Side-chain replacements in a nanobody directed at a Gordonia serine/threonine protein kinase

This site on a serine/threonine protein kinase from Gordonia poses a problem of mixed chemistry. Its helices and loops place acidic and basic side chains close together, among glycines, prolines and other nonpolar residues. A binder must cover this surface while compensating the polar groups that it takes out of water.

The target sequence is: MTTSPTALLHAWPASALAAWAAARDAGRCAADDVLATLHHYAQVHELDPGGGILELLATVSGPAHLCVRMPAPGDAQGLPPGRPTDAAMTTRELLLVDDREPGASGPTRPLALIPIGTAERCRWQSMRYDAEIAVDRLVADDSLGELEYELKEATGTAATLIAGLSGARRRAPADLRDALAARVAAAQIDLPPHDLPRVDRVLASTAQIDGILSLVGSGALGDSGSQLNAADDQFRRLSSLTRRARSAAVNAVIAEFRYR

The starting nanobody sequence is: EVQLLESGGGEVQPGGSLRLSCAASGFTFSSYAMSWYRQAPGKQREWVSTIDRSGNTYYAESVKGRFTISRDNAKNTLYLQMSSLRAEDTAVYYCAKDDEYGAPLYELFLSWGQGTLVTVKP

In silico complex, binder last:
Amino acid sequence: MTTSPTALLHAWPASALAAWAAARDAGRCAADDVLATLHHYAQVHELDPGGGILELLATVSGPAHLCVRMPAPGDAQGLPPGRPTDAAMTTRELLLVDDREPGASGPTRPLALIPIGTAERCRWQSMRYDAEIAVDRLVADDSLGELEYELKEATGTAATLIAGLSGARRRAPADLRDALAARVAAAQIDLPPHDLPRVDRVLASTAQIDGILSLVGSGALGDSGSQLNAADDQFRRLSSLTRRARSAAVNAVIAEFRYR
Amino acid sequence: EVQLLESGGGEVQPGGSLRLSCAASGFTFSSYAMSWYRQAPGKQREWVSTIDRSGNTYYAESVKGRFTISRDNAKNTLYLQMSSLRAEDTAVYYCAKDDEYGAPLYELFLSWGQGTLVTVKP
Repeated sequence: MTTSPTALLHAWPASALAAWAAARDAGRCAADDVLATLHHYAQVHELDPGGGILELLATVSGPAHLCVRMPAPGDAQGLPPGRPTDAAMTTRELLLVDDREPGASGPTRPLALIPIGTAERCRWQSMRYDAEIAVDRLVADDSLGELEYELKEATGTAATLIAGLSGARRRAPADLRDALAARVAAAQIDLPPHDLPRVDRVLASTAQIDGILSLVGSGALGDSGSQLNAADDQFRRLSSLTRRARSAAVNAVIAEFRYR
Repeated sequence: EVQLLESGGGEVQPGGSLRLSCAASGFTFSSYAMSWYRQAPGKQREWVSTIDRSGNTYYAESVKGRFTISRDNAKNTLYLQMSSLRAEDTAVYYCAKDDEYGAPLYELFLSWGQGTLVTVKP
């Protein structure tokens, strides 16, 4: 017998923490705004090891660099092998903290924060990488403009692939749109106010493509294994693109607060 | 209804081997990635290994070279062959139907079995 576990109330808690912490450090919001945002994800937040929500907030206060990554099995998103990378495969999200003084750059052994939990309790695993990572270089590796261009093509590809599935064709168009819209809404990231239209477009495109992939991957459409296998390489490329694009968009918001 | 039943756990000495099985029903097994996770007492559940529907395999660094994931789609069964077992491998092992493409948080669930206990004597 299986049961569905209770999940966090919203997706991408490490992205939200990183962006709001950057806004707080820039003087663009109060510490209470960061706390309020975290409460949207879970009632209680703990740092493991190291305490509660105040210790978590201290950990992300005034670092040299913050960077989110969204790895998956088979796609480490530039993260080196190690226990923090393995832990992030459970959550598919990780926040890198270069906890040196502001202004530091180049390779370091950063702290990784990995949120695991439910609406009642989110536990942030805190682990230091043994490997050196140039956190500032990871942020710079993905061009948001190039990713937006790739997403424009990917949106058309995703629409074509799902339109070709027999399960999707058997459904009324409005029912398919409603199921997609629900998944898109659940994927929203709670970001601080920003005026970055490219970020907004990238996040909207990634949410739409991820919604399609989630419908296909859940089996909710009822498509056969042979149909899914025939398109599997294309779906995997789309998934890799949306993970890169989502992390790049969040990192762009972090950078906006840190350099403006 | 998705059902996952793990078996094959037990006590072993360090350096020993075990083979875990997970019998799956209630879904088209061959259409999904399948994963093993484990949870030691007092620790968070952690990812061990994934096999996707094309048969590609992925492993946590801590088990790479010692564990082998496999699947038999004709029998709707997932396997984990564990060798060179260490005390730190002691945990309850869970089989999961995995989200092949998605972001796990807004899917709201991975389907889980009840687990099978593996104890490696110190």

All structures and effects are computed rather than measured, each effect coming from a comparison of predicted interfaces. Every mutant is made from, and judged against, the best design so far. Numbering runs sequentially along each chain, without an antibody scheme. Residues belong to the binder unless assigned to the target, and CDR1 to CDR3 are the binder's variable loops.

(1) R53E, in CDR2, has a strongly negative predicted effect. The arginine forms a salt bridge with target D232, lies against target L228 and N229, and hydrogen bonds to the latter. Glutamate pairs with target R236 instead, and the binder shifts. Reversing the charge probably turns attraction to the target aspartate into repulsion, which the new salt bridge does not offset.

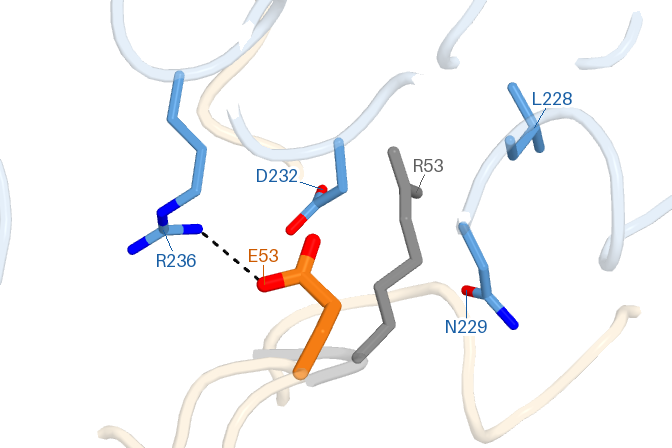
R53E with target L228, N229, D232 and R236; close-ups show the old side chain in gray, the new one in orange and target residues in blue. Only one of the repeated predictions is pictured each time, with dashes for its possible hydrogen bonds; the description keeps to bonds found in a majority of the models.

(2) For the neighbouring replacement S54F, the predicted effect is negative. Serine only grazes target D232, whereas phenylalanine rests on target G74. The binder moves, D52 loses its salt bridge with target R236, and R53 leaves target L228 and N229. Accommodating the ring seems to cost the surrounding loop more than the new contact provides.

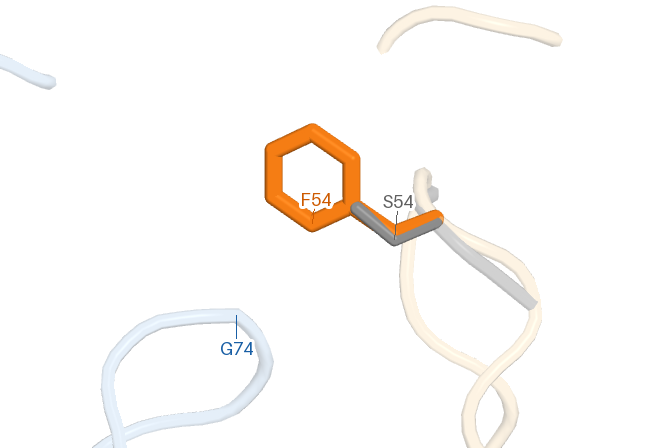
S54F with target G74, the old binder superimposed on the new pose.

(3) L105V, in CDR3, gives a positive predicted effect and is carried forward. Leucine makes only marginal contact with target A11, while valine sits against it, and framework W47 gains contact with target D86. A more compact nonpolar side chain may fit this target loop better.

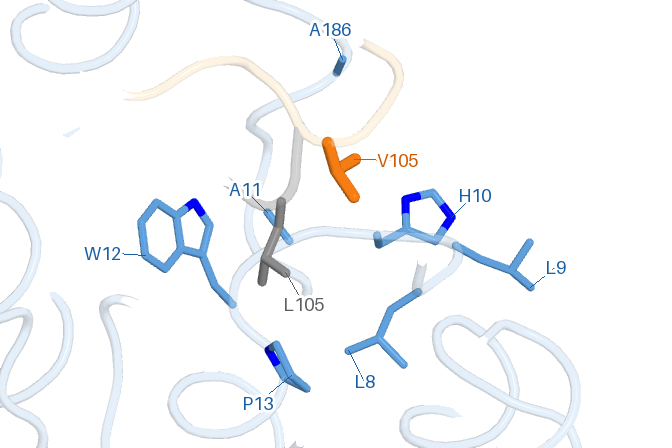
L105V with target L8 to P13 and A186.

(4) The predicted effect of R53S is negative. Serine hydrogen bonds to target D232, but gives up arginine's salt bridge to that residue and its packing against target N229. With the first mutant, this suggests an electrostatic order at position 53: a positive side chain does best, a neutral one worse and a negative one far worse.

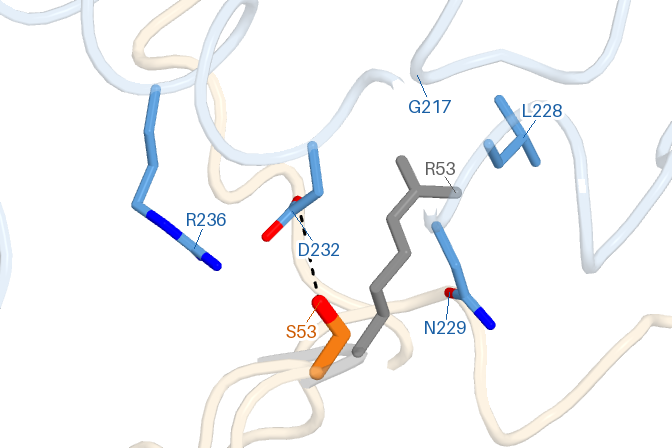
R53S with target G217, L228, N229, D232 and R236.

(5) With L108D in CDR3, the predicted effect is positive, and the best design so far becomes L105V/L108D. Neither side chain holds a steady target contact in this comparison. Elsewhere, Y101 exchanges packing against target R236 for target S239, and R53 loses its packing against target N229. These contacts do not clearly explain the gain.

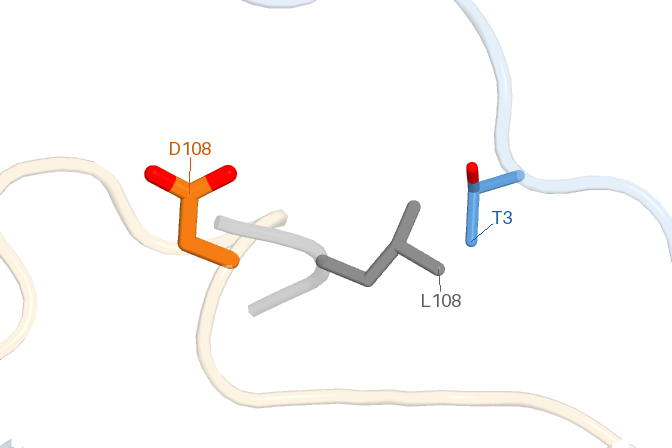
L108D with target T3.

(6) D98Y, near the start of CDR3, produces a large negative predicted effect. The aspartate forms a salt bridge with target R92. The tyrosine mutant cannot be placed reliably on the target, so its contacts are unknown. Both the lost charge and the added bulk could contribute.

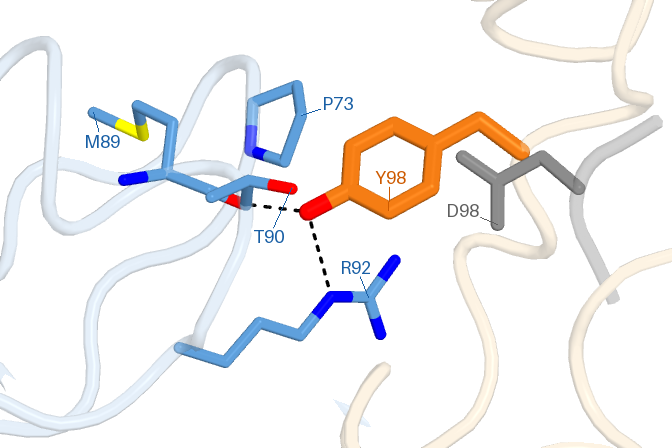
D98Y with target P73, M89, T90 and R92.

(7) At the same position, D98G has a negative predicted effect. Glycine loses the salt bridge with target R92 and scarcely reaches target G217. The pose shifts, separating W47 from target D86 and Y101 from target S239. Since both a large and a minimal replacement do worse than aspartate, the charge pair itself probably matters.

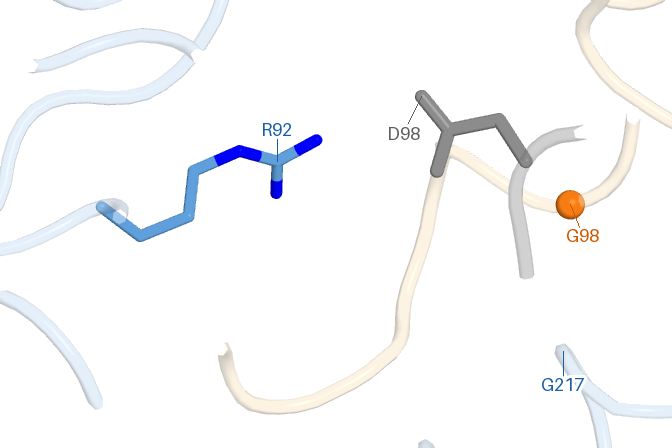
D98G with target R92 and G217.

(8) One residue further along CDR3, D99N has a positive predicted effect, making L105V/L108D/D99N the best design so far. Aspartate merely brushes target G217, whereas asparagine packs against it and hydrogen bonds to the backbone of target S214. A103 and P104 also gain contacts, with target W12 and T91 respectively. A neutral side chain is probably easier than a carboxylate to settle against this uncharged stretch of helix.

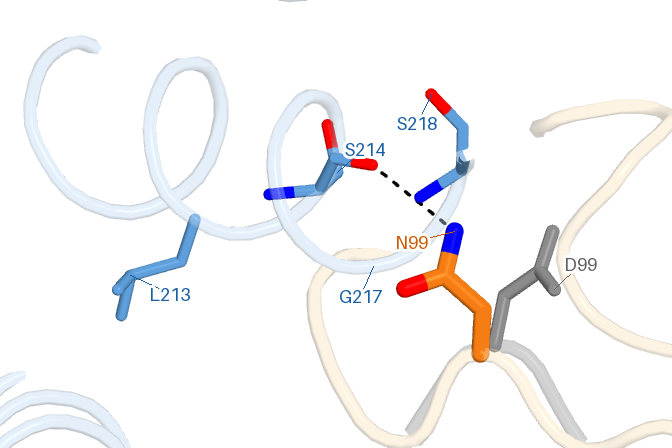
D99N with target L213, S214, G217 and S218.

(9) The CDR2 replacement Y58G is strongly negative in its predicted effect. Tyrosine covers target P73 and G74, while glycine keeps no stable contact, and Y32 also loses its contacts with target S218. Proline rings and exposed glycine backbone are good partners for an aromatic face, so the lost packing is a likely cause, although added flexibility may contribute.

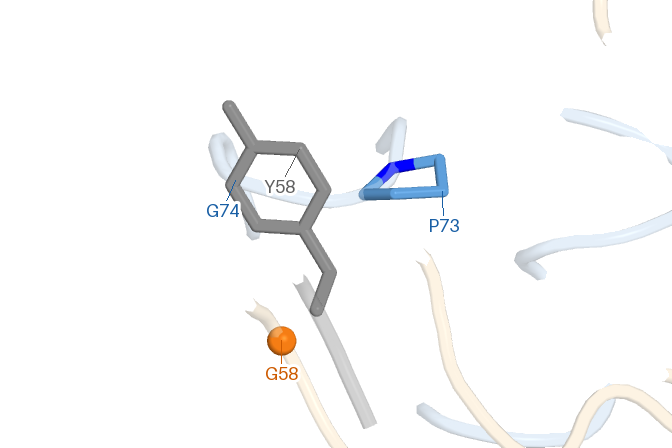
Y58G with target P73 and G74.

(10) F109Y, in CDR3, has an essentially neutral predicted effect and is not retained. Either ring lies against target R92. Tyrosine adds a hydrogen bond to that arginine, and W112 gains one to target S4. Such bonds may bring little when they only replace bonds to water.

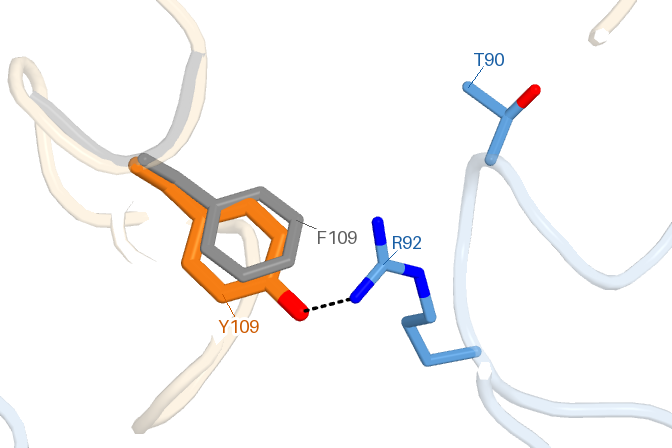
F109Y with target T90 and R92.

(11) For N99I the predicted effect is neutral, so asparagine stays. Isoleucine cannot make the side-chain hydrogen bond to the backbone of target S214, but it packs against that residue and target G217. The hydrogen bond therefore appears replaceable. What asparagine and isoleucine share, and aspartate lacks, is close contact without a charge.

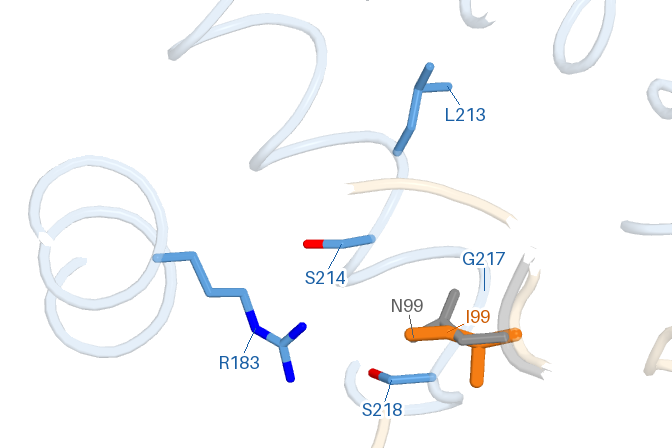
N99I with target R183, L213, S214, G217 and S218.

(12) Y32F, in CDR1, leaves the prediction about the same and is not kept. Tyrosine lies against target G217 and S218 and hydrogen bonds to the backbone of the latter, while phenylalanine retains only a glancing contact with target G217. These contacts apparently contribute little overall.

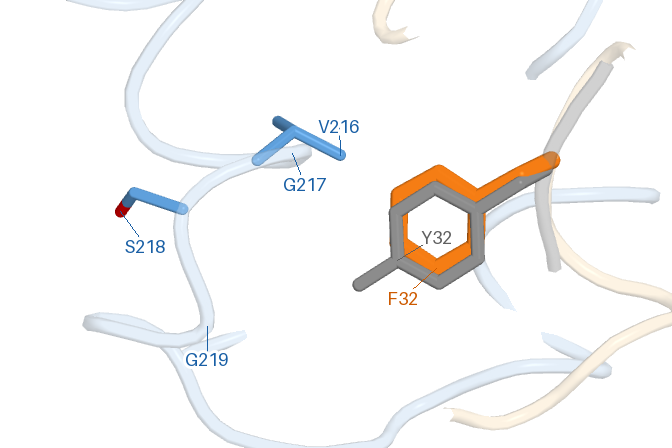
Y32F with target V216, G217, S218 and G219.

(13) The predicted effect of D52W, in CDR2, is neutral, and aspartate remains. It forms a salt bridge with target R236 but also sits near the like charge of target D232. Tryptophan packs against the arginine instead, while T28 gains a hydrogen bond to target D223 and S54 loses one to target D232. Giving up an attraction and a repulsion together may leave the balance unchanged.

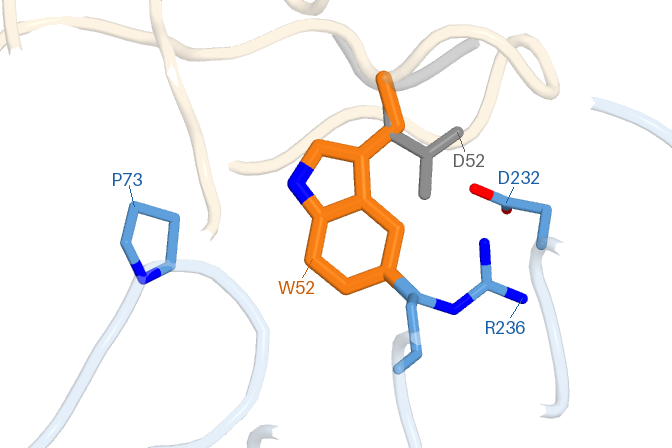
D52W with target P73, D232 and R236.

(14) S54D has a negative predicted effect. In the best design so far, serine hydrogen bonds to target D232. Aspartate pairs with target R236 instead, the binder shifts, and Y32 loses its contacts with target G217 and S218. Phenylalanine here also moves the binder, which suggests that this position suits a side chain that is both small and uncharged.

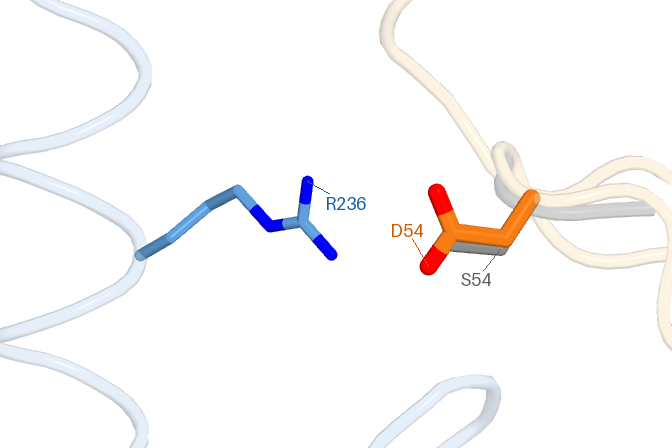
S54D with target R236, the old binder superimposed on the new pose.

(15) V105P shows no appreciable predicted effect, and valine is kept. Valine now contacts target H10, A11 and A186, of which proline retains only A11. W47 gains a backbone hydrogen bond to target T90, while Y32 parts from target S218. The result fits the idea that a compact residue against target A11 is sufficient here.

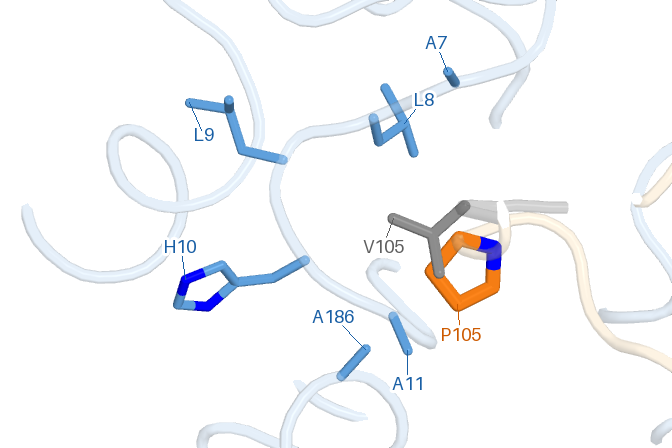
V105P with target A7 to A11 and A186.

(16) With S31W, in CDR1, the predicted effect is neutral, and the replacement is not adopted. Serine hardly meets target G225 and L228, whereas tryptophan lies against target D223 and G225. R53 gains contacts with target L228, but Y32 loses packing against target S218, as does W112 against target P5. The gains and losses may cancel.

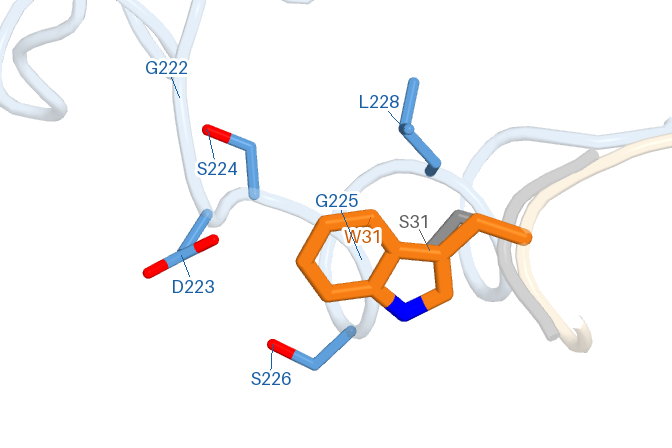
S31W with target G222 to S226 and L228.

The best design overall is mutant 8, D99N/L105V/L108D. Its predicted effect relative to the starting nanobody is strongly positive, and its interface is modelled with confidence.

Its sequence is: EVQLLESGGGEVQPGGSLRLSCAASGFTFSSYAMSWYRQAPGKQREWVSTIDRSGNTYYAESVKGRFTISRDNAKNTLYLQMSSLRAEDTAVYYCAKDNEYGAPVYEDFLSWGQGTLVTVKP

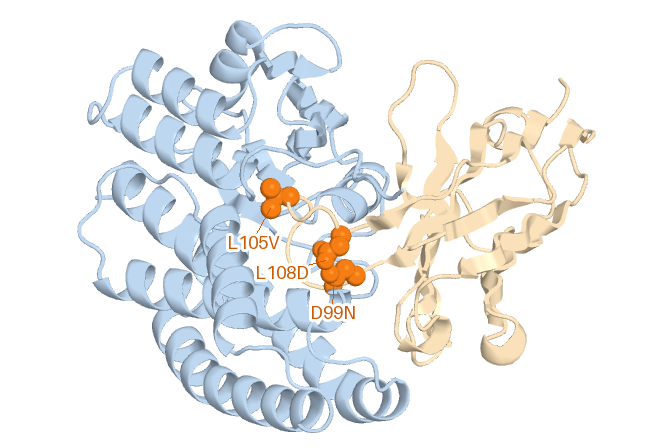
The final complex, with the target in pale blue, the binder in pale orange and the side chains of D99N/L105V/L108D as orange spheres.

The predictions favor a binder that keeps two charge pairs and an aromatic contact: R53 with target D232, D98 with target R92, and Y58 over target P73 and G74. Every replacement tried at these three positions is detrimental. Around them, the predictions favor a small neutral residue at 54, an uncharged residue at 99 against target S214 and G217, and a compact nonpolar residue at 105 against target A11. Aspartate is preferred to leucine at 108. It forms a salt bridge with target R183 in the final model, although that contact is not seen when the replacement is first made.

The modelled interface also includes Y101 against target L213, F235 and S239, Y106 against target R183, A186 and S214, and framework contacts from Y37, Q44 and W47. No mutant tests these residues. Positions 31, 32, 52 and 109 each accept the aromatic replacement tried, without a clear gain.

The changes to avoid, according to the predictions, are loss of the charge at 53 or 98, removal of the ring at 58, bulk at 54, and acidic residues at 53 or 54 beside target D232. Those acidic residues find a salt bridge with target R236, but in both cases the binder shifts and is predicted to bind less well.